# Side-chain choices in a minibinder for a roadblock/LC7 domain

A greasy helical surface beside an exposed strand edge poses a double problem: a binder must cover nonpolar side chains while satisfying backbone hydrogen bonds and nearby charges. A 93-residue minibinder faced such a site on a roadblock/LC7 domain-containing protein from Flavobacteriaceae. All structures and binding outcomes here were computed predictions, not measurements.

Target sequence: MHPLLQISMIDLNKLKEETGANIVVIADKDGKIIDSINTEYSKNLALMGQAAFSMCNNLLNDISSSSLDQLIARSADNYFIVNKIKSDNLVLIASDNLSRFGLVLKYMNSINNKY

Starting binder: DDDDDFKAYLKIEIEIDDDDDGKRRARFYVKIVIRDPDDGDVIIIEAEEDVDIVADDDDELERKIREAIERFERDFREFRELFEDFFEEKRRR

Here is the predicted structure of the unmutated complex.
Amino acid sequence: MHPLLQISMIDLNKLKEETGANIVVIADKDGKIIDSINTEYSKNLALMGQAAFSMCNNLLNDISSSSLDQLIARSADNYFIVNKIKSDNLVLIASDNLSRFGLVLKYMNSINNKY
Amino acid sequence: DDDDDFKAYLKIEIEIDDDDDGKRRARFYVKIVIRDPDDGDVIIIEAEEDVDIVADDDDELERKIREAIERFERDFREFRELFEDFFEEKRRR
Repeated sequence: MHPLLQISMIDLNKLKEETGANIVVIADKDGKIIDSINTEYSKNLALMGQAAFSMCNNLLNDISSSSLDQLIARSADNYFIVNKIKSDNLVLIASDNLSRFGLVLKYMNSINNKY
Repeated sequence: DDDDDFKAYLKIEIEIDDDDDGKRRARFYVKIVIRDPDDGDVIIIEAEEDVDIVADDDDELERKIREAIERFERDFREFRELFEDFFEEKRRR
């Protein structure tokens, strides 16, 4: 008797709808895009987000053996958030809707616990 | 020479508190500020964590921190190249 195996995949359309994000990307730990919505800048966002996340994670790990779960980047008009999920894949979103930042952060934190 | 530096600022703070029973706590904070040389837009990247560190003495802790920062600075040079390429491509469009 094998156990019931449940495989959860992130629904990018739901993620975009829930966050109001302009760009949604799932990438592997090397920055390769696994799936995305709105592809105009998805490759560059994935590469830059992964590189920034990796640098900060390595610094933290070198000093404490802990892992980084989240990195936040912002400008005057935009923000993006990078979360590591259980598979060591990264979920990246970018948004120009600053008023929803708190709700988006809460939603992204829930993804860490699910995937 | 021309100013060929892409304007980037790096701040790393590591604050150590060793009041616990042989445990050291650290506040880790990284701030990277990147300025687009063409239009002056600024991107701020931040990470912050509070963590426990185990080190047997101050010399070991200092070495860990020094080596970690050296590695970060090497990686940061590669990271800057990604942004320089990104901004060059943006300018050509």

The binder's third strand paired with target Ile72 and Arg74, while its helix lay against the target helix bearing Met48, Met55 and Leu59. Every replacement was made in the best binder available at that point, called the parent sequence.

## Variant 1: p.Phe28Trp

Judged against the parent sequence, p.Phe28Trp had a looser predicted hold. On the binder's second strand, phenylalanine touched target Leu59 and Leu60; tryptophan also reached Cys56 and Leu68. The larger ring may have crowded this patch despite gaining neighbours.

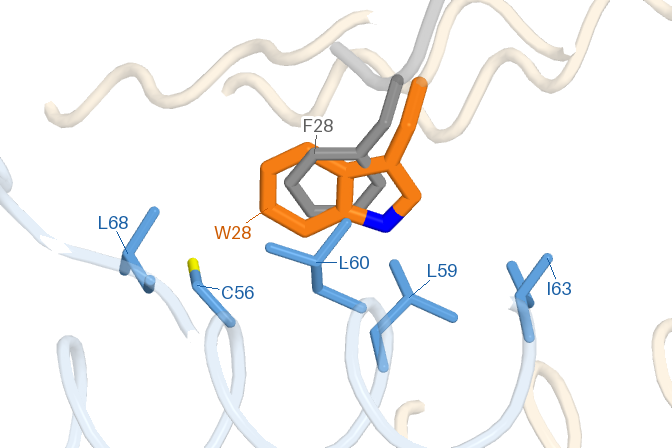
The p.Phe28Trp replacement, old side chain gray and new orange, with target Cys56, Leu59, Leu60, Ile63 and Leu68 in blue. These views use one predicted model apiece and draw its polar contacts as dashes; the description keeps to bonds found in a majority of the models.

## Variant 2: p.Phe79Leu

With p.Phe79Leu, modelled binding dropped. From the binder's helix, both side chains met target Ala51, Ala52 and Met55. A broad ring probably covered the space over the small alanines better than leucine did.

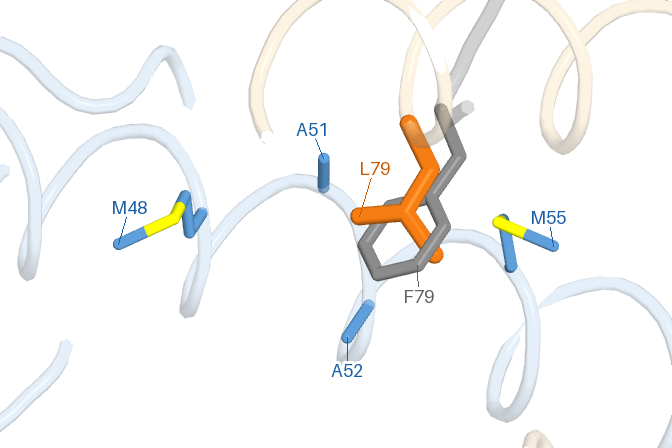
The p.Phe79Leu replacement beside target Met48, Ala51, Ala52 and Met55.

## Variant 3: p.Asp52Phe

For p.Asp52Phe, the prediction was essentially no change, and the parent sequence stayed. Either residue at this third-strand position only grazed target Ser64, apparently leaving the ring little to bury.

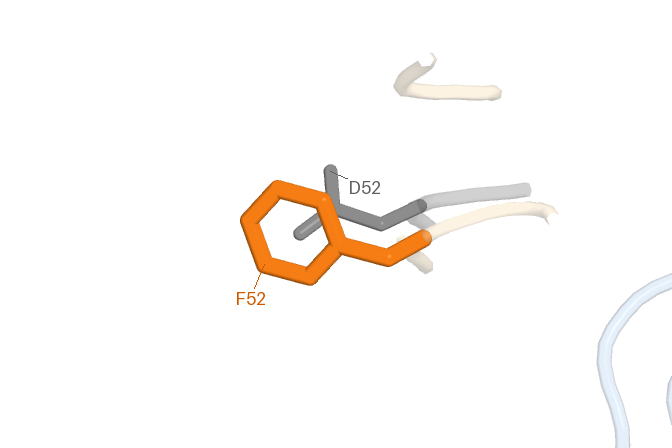
The p.Asp52Phe replacement, with no target residue close enough to draw.

## Variant 4: p.Glu49Lys

If tested, p.Glu49Lys was expected to come out ahead of the parent sequence. Glutamate on the third strand had rested against target Leu60 and Leu68. Lysine kept the Leu60 contact, hydrogen-bonded to the backbone of target Ser67 and formed a salt bridge with target Asp69. Its hydrocarbon stem and positive tip plausibly suited this boundary between greasy and acidic surface. The replacement was carried forward.

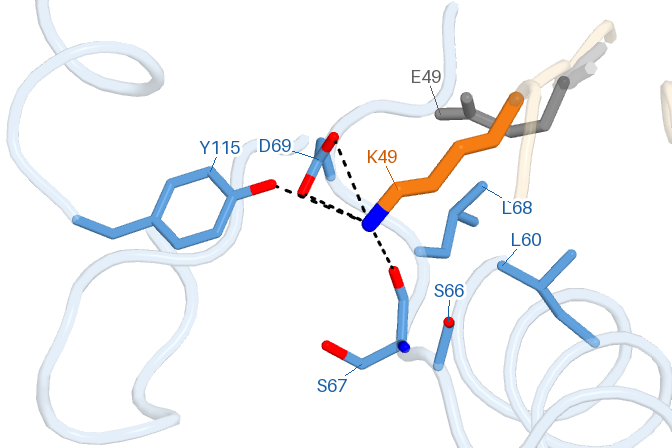
The p.Glu49Lys replacement near target Leu60, Ser67, Leu68 and Asp69.

## Variant 5: p.Ile14Glu/p.Glu48Met/p.Lys49Met

The predicted hold of p.Ile14Glu/p.Glu48Met/p.Lys49Met was far looser than that of the parent sequence. Binder Ile14, on the first strand, and Glu48, on the third, had skimmed target Ile63 and Leu68, respectively. The variant could not be placed reliably, so its contacts were unknown. Losing lysine's salt bridge or putting charge near target Ile63 could each have contributed.

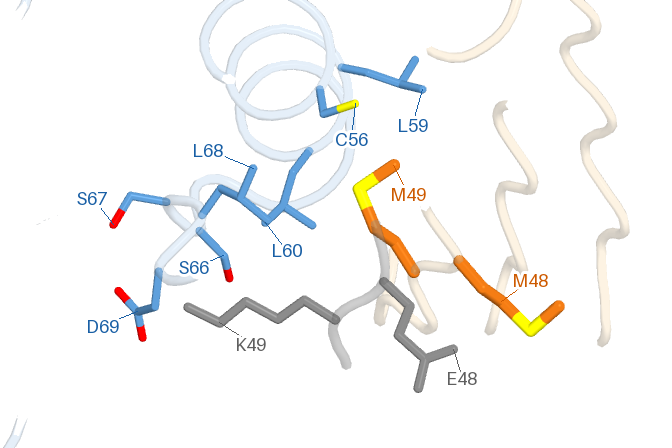
The p.Glu48Met/p.Lys49Met replacements near target Leu60, Ser67, Leu68 and Asp69.

## Variant 6: p.Asp17Glu/p.Asp39Ser/p.Arg77Glu

Modelled binding rose with p.Asp17Glu/p.Asp39Ser/p.Arg77Glu, and all three joined the parent sequence. These positions, in the first strand, a loop and the helix, made no lasting target contact before or after. Elsewhere, binder Phe79 gained target Met48 and binder Phe86 gained target Leu45, while binder Asp41 approached the like-charged target Asp77. Any benefit seemed indirect, and no single replacement could be credited.

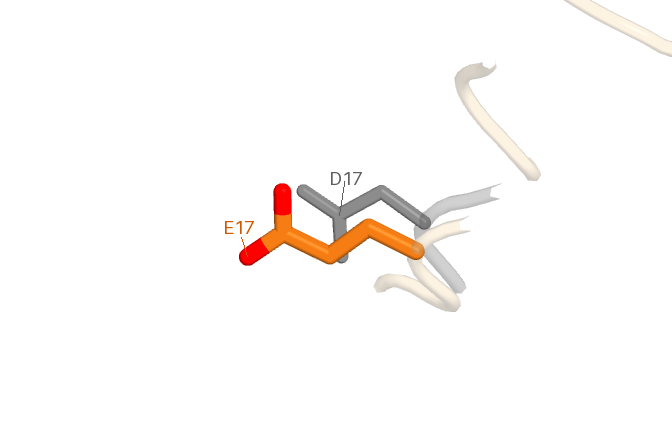
The p.Asp17Glu replacement, with no target residue within drawing range.

## Variant 7: p.Ala26Gly/p.Asp41Thr/p.Phe76His

For p.Ala26Gly/p.Asp41Thr/p.Phe76His, the prediction was a large regression. Phe76 on the binder's helix had leaned on target Met55, a contact histidine did not sustain. Threonine removed the third strand's like-charge encounter with target Asp77, and second-strand position 26 stayed off the interface. Binder Ile65 and Ala68 also lost target Ile63. Poorer helix packing was a plausible cause.

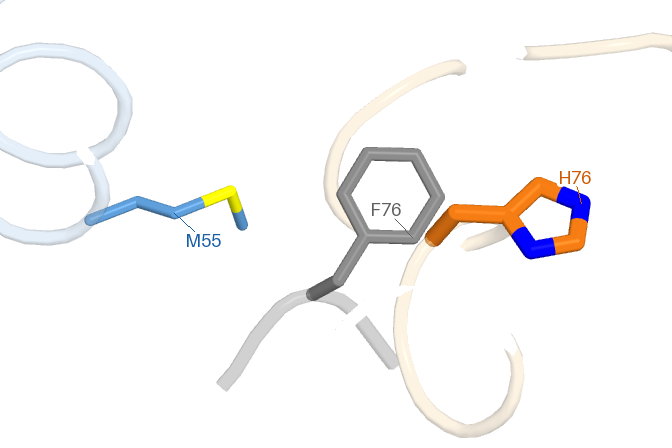
The p.Phe76His replacement beside target Met55.

## Variant 8: p.Phe79Leu

On the updated parent sequence, p.Phe79Leu was expected to fall behind. Phenylalanine now spanned target Met48, Ala51, Ala52 and Met55, whereas leucine reached only Ala51 and Met55. This again suggested that the ring's breadth mattered.

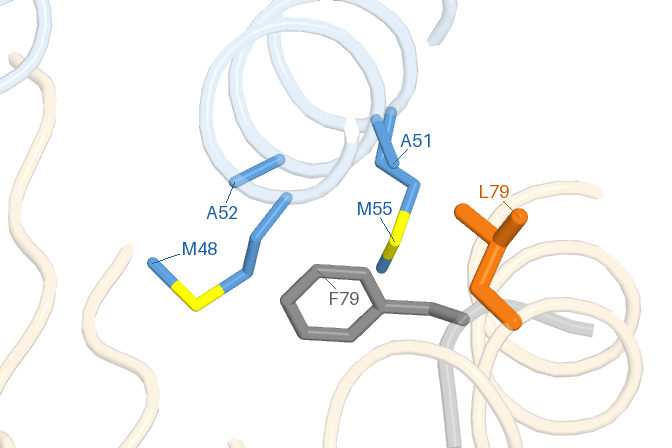
The p.Phe79Leu replacement facing target Met48, Ala51, Ala52 and Met55.

## Variant 9: p.Phe76His/p.Phe79Leu/p.Glu88Lys

Against the parent sequence, p.Phe76His/p.Phe79Leu/p.Glu88Lys had a much looser computed hold. Along the binder's helix, His76 only brushed target Met55, Leu79 lost target Met48, and position 88 still had no stable partner. The fall exceeded that for leucine alone, suggesting a further cost from the accompanying replacements.

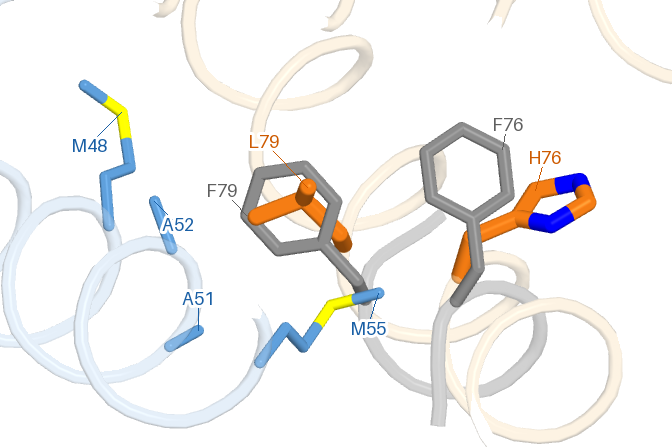
The p.Phe76His/p.Phe79Leu replacements with target Met48, Ala51, Ala52 and Met55.

## Variant 10: p.Phe28Leu/p.Glu46Gly/p.Arg93Thr

Predicted binding dropped with p.Phe28Leu/p.Glu46Gly/p.Arg93Thr. Leucine kept target Leu59 and Leu60 but lost Ile63. Glycine preserved the third strand's backbone bond to target Ile72 but gave up the salt bridge to target Arg74. The binder's terminal residue still touched target Tyr41. Either loss, or glycine's flexibility, might have been responsible.

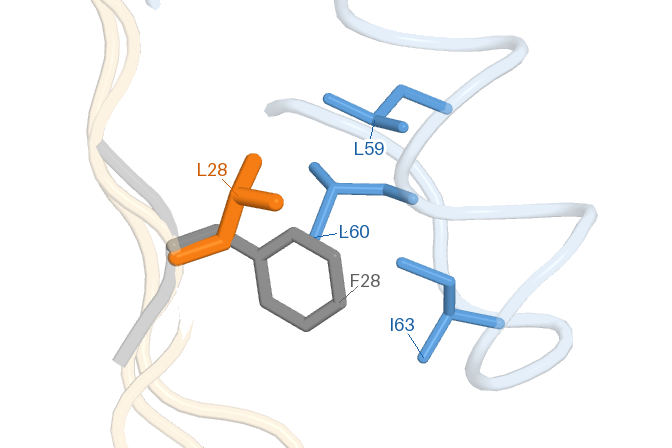
The p.Phe28Leu replacement beside target Leu59, Leu60 and Ile63.

## Variant 11: p.Glu46Asp/p.Asp75Glu/p.Arg93Gln

The computed result for p.Glu46Asp/p.Asp75Glu/p.Arg93Gln was a regression. Binder Asp46 retained the bonds to target Ile72 and Arg74, and binder Gln93 stayed against target Tyr41. On the binder's helix, Glu75 kept target Met55 and added a hydrogen bond to target Asn58. These contacts did not explain the decline.

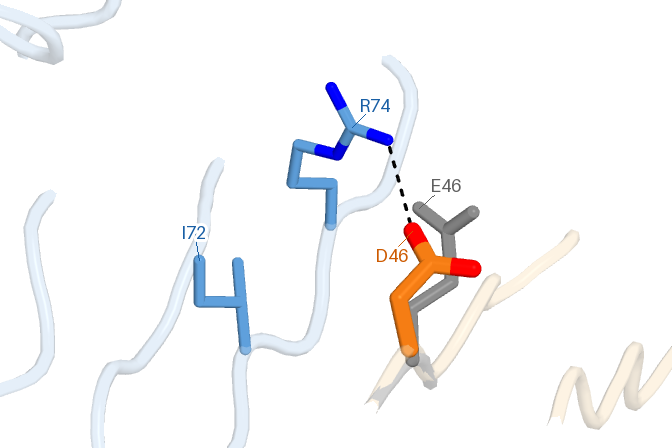
The p.Glu46Asp replacement opposite target Ile72 and Arg74.

## Variant 12: p.Ile12Val

In a test, p.Ile12Val would be expected to trail the parent sequence. On the first strand, valine settled against target Leu59, which isoleucine had scarcely reached, but binder Phe86 and Glu89 lost target Leu45 and Asn44, respectively. The smaller side chain may have altered the binder's own packing.

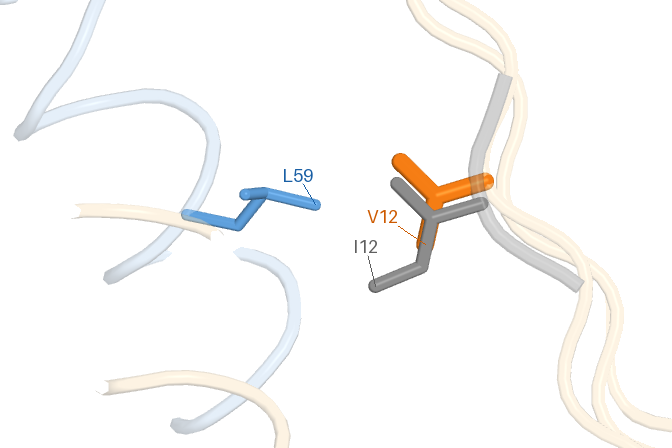
The p.Ile12Val replacement near target Leu59.

## Variant 13: p.Lys64Arg/p.Ile65Phe/p.Phe83Tyr

The modelled hold of p.Lys64Arg/p.Ile65Phe/p.Phe83Tyr was neither firmer nor looser, and these helix replacements were not kept. Arginine engaged target Asp62 and Ile63 more closely than lysine had, hydrogen-bonding to the latter's backbone. Binder positions 65 and 83 retained target Ile63 and Met48, while binder Ala68 lost target Ile63. Gains and losses may have cancelled.

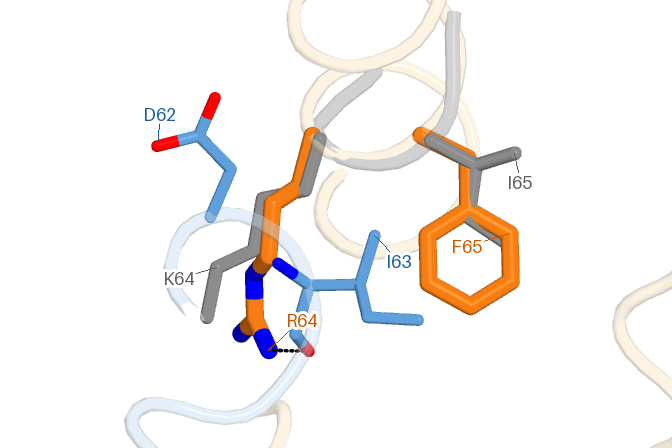
The p.Lys64Arg/p.Ile65Phe replacements beside target Asp62 and Ile63.

## Variant 14: p.Phe76His

With p.Phe76His alone, predicted binding dropped sharply. Histidine hardly reached target Met55, and nearby binder Phe79 lost target Met48. A smaller, polar ring probably made a poor partner for methionine. This replacement could therefore have accounted for much of the decline in variants 7 and 9.

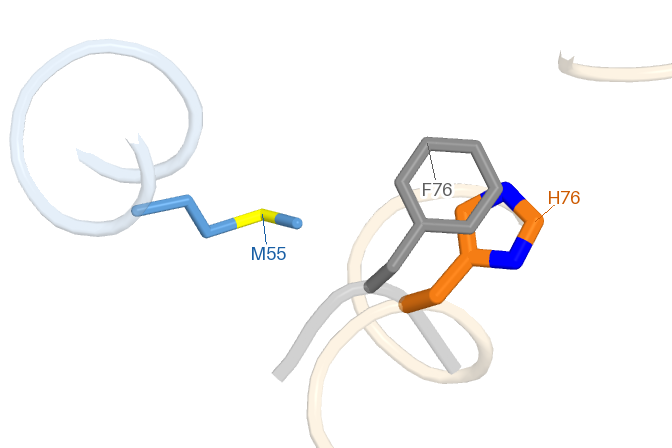
The p.Phe76His replacement facing target Met55.

## Variant 15: p.Ile45Met/p.Glu48Ala/p.Phe76Arg

The prediction for p.Ile45Met/p.Glu48Ala/p.Phe76Arg was a steep regression. On the third strand, methionine kept target Ala73 but traded Leu71 for Ala52, while binder position 48 remained marginal. Arginine still lay against target Met55, which suggested that contact was insufficient when it brought charge into a nonpolar patch, although its effect was not isolated.

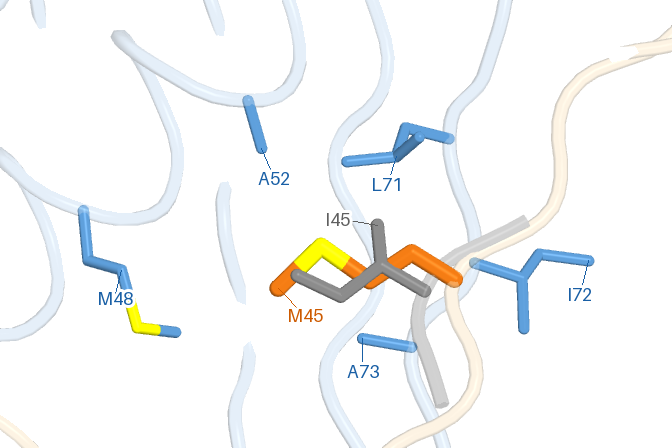
The p.Ile45Met replacement among target Met48, Ala52, Leu71, Ile72 and Ala73.

## Variant 16: p.Tyr9Glu

If tested, p.Tyr9Glu was expected to finish behind the parent sequence. Neither residue at this first-strand position touched the target consistently, so direct contacts offered no explanation. Glutamate may have supported the binder's sheet less well.

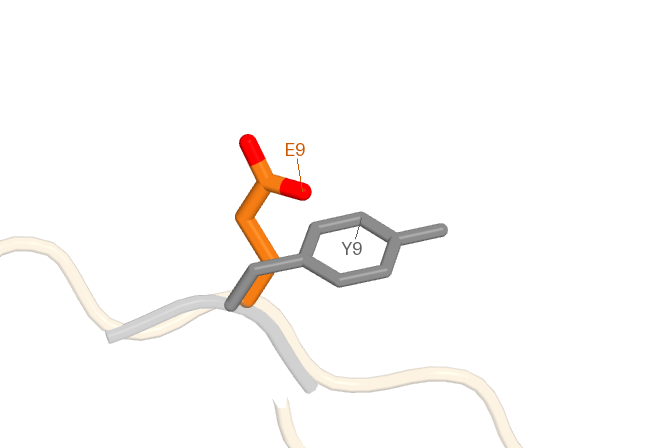
The p.Tyr9Glu replacement, with no target residue near enough to show.

## The resulting design and what the target favored

The best design was variant 6, carrying p.Asp17Glu/p.Asp39Ser/p.Glu49Lys/p.Arg77Glu. Its predicted binding was far better than that of the starting binder, and its interface was modelled with confidence.

Final binder: DDDDDFKAYLKIEIEIEDDDDGKRRARFYVKIVIRDPDSGDVIIIEAEKDVDIVADDDDELERKIREAIERFERDFEEFRELFEDFFEEKRRR

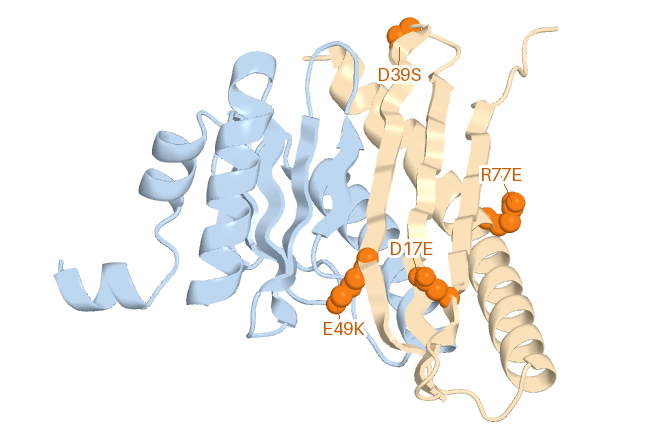
The final complex, with the target pale blue, the binder pale orange and side chains differing from the start as orange spheres.

The predictions favored phenylalanine at binder positions 28, 76 and 79, covering the target's nonpolar helix from Met48 to Ile63 alongside binder Phe72 and Phe86, which were never varied. They also favored lysine at binder position 49, within reach of target Asp69. Binder Ile44 and Glu46 supplied the strand pairing, with glutamate bridging to target Arg74; alternatives at position 46 fared worse, though only combinations were tried.

The predictions argued most strongly against polar or charged residues at binder position 76, and also against leucine at 79, tryptophan at 28, valine at 12 and glutamate at 9. Added contacts alone were an unreliable guide, and positions away from the interface could still shift modelled binding in either direction.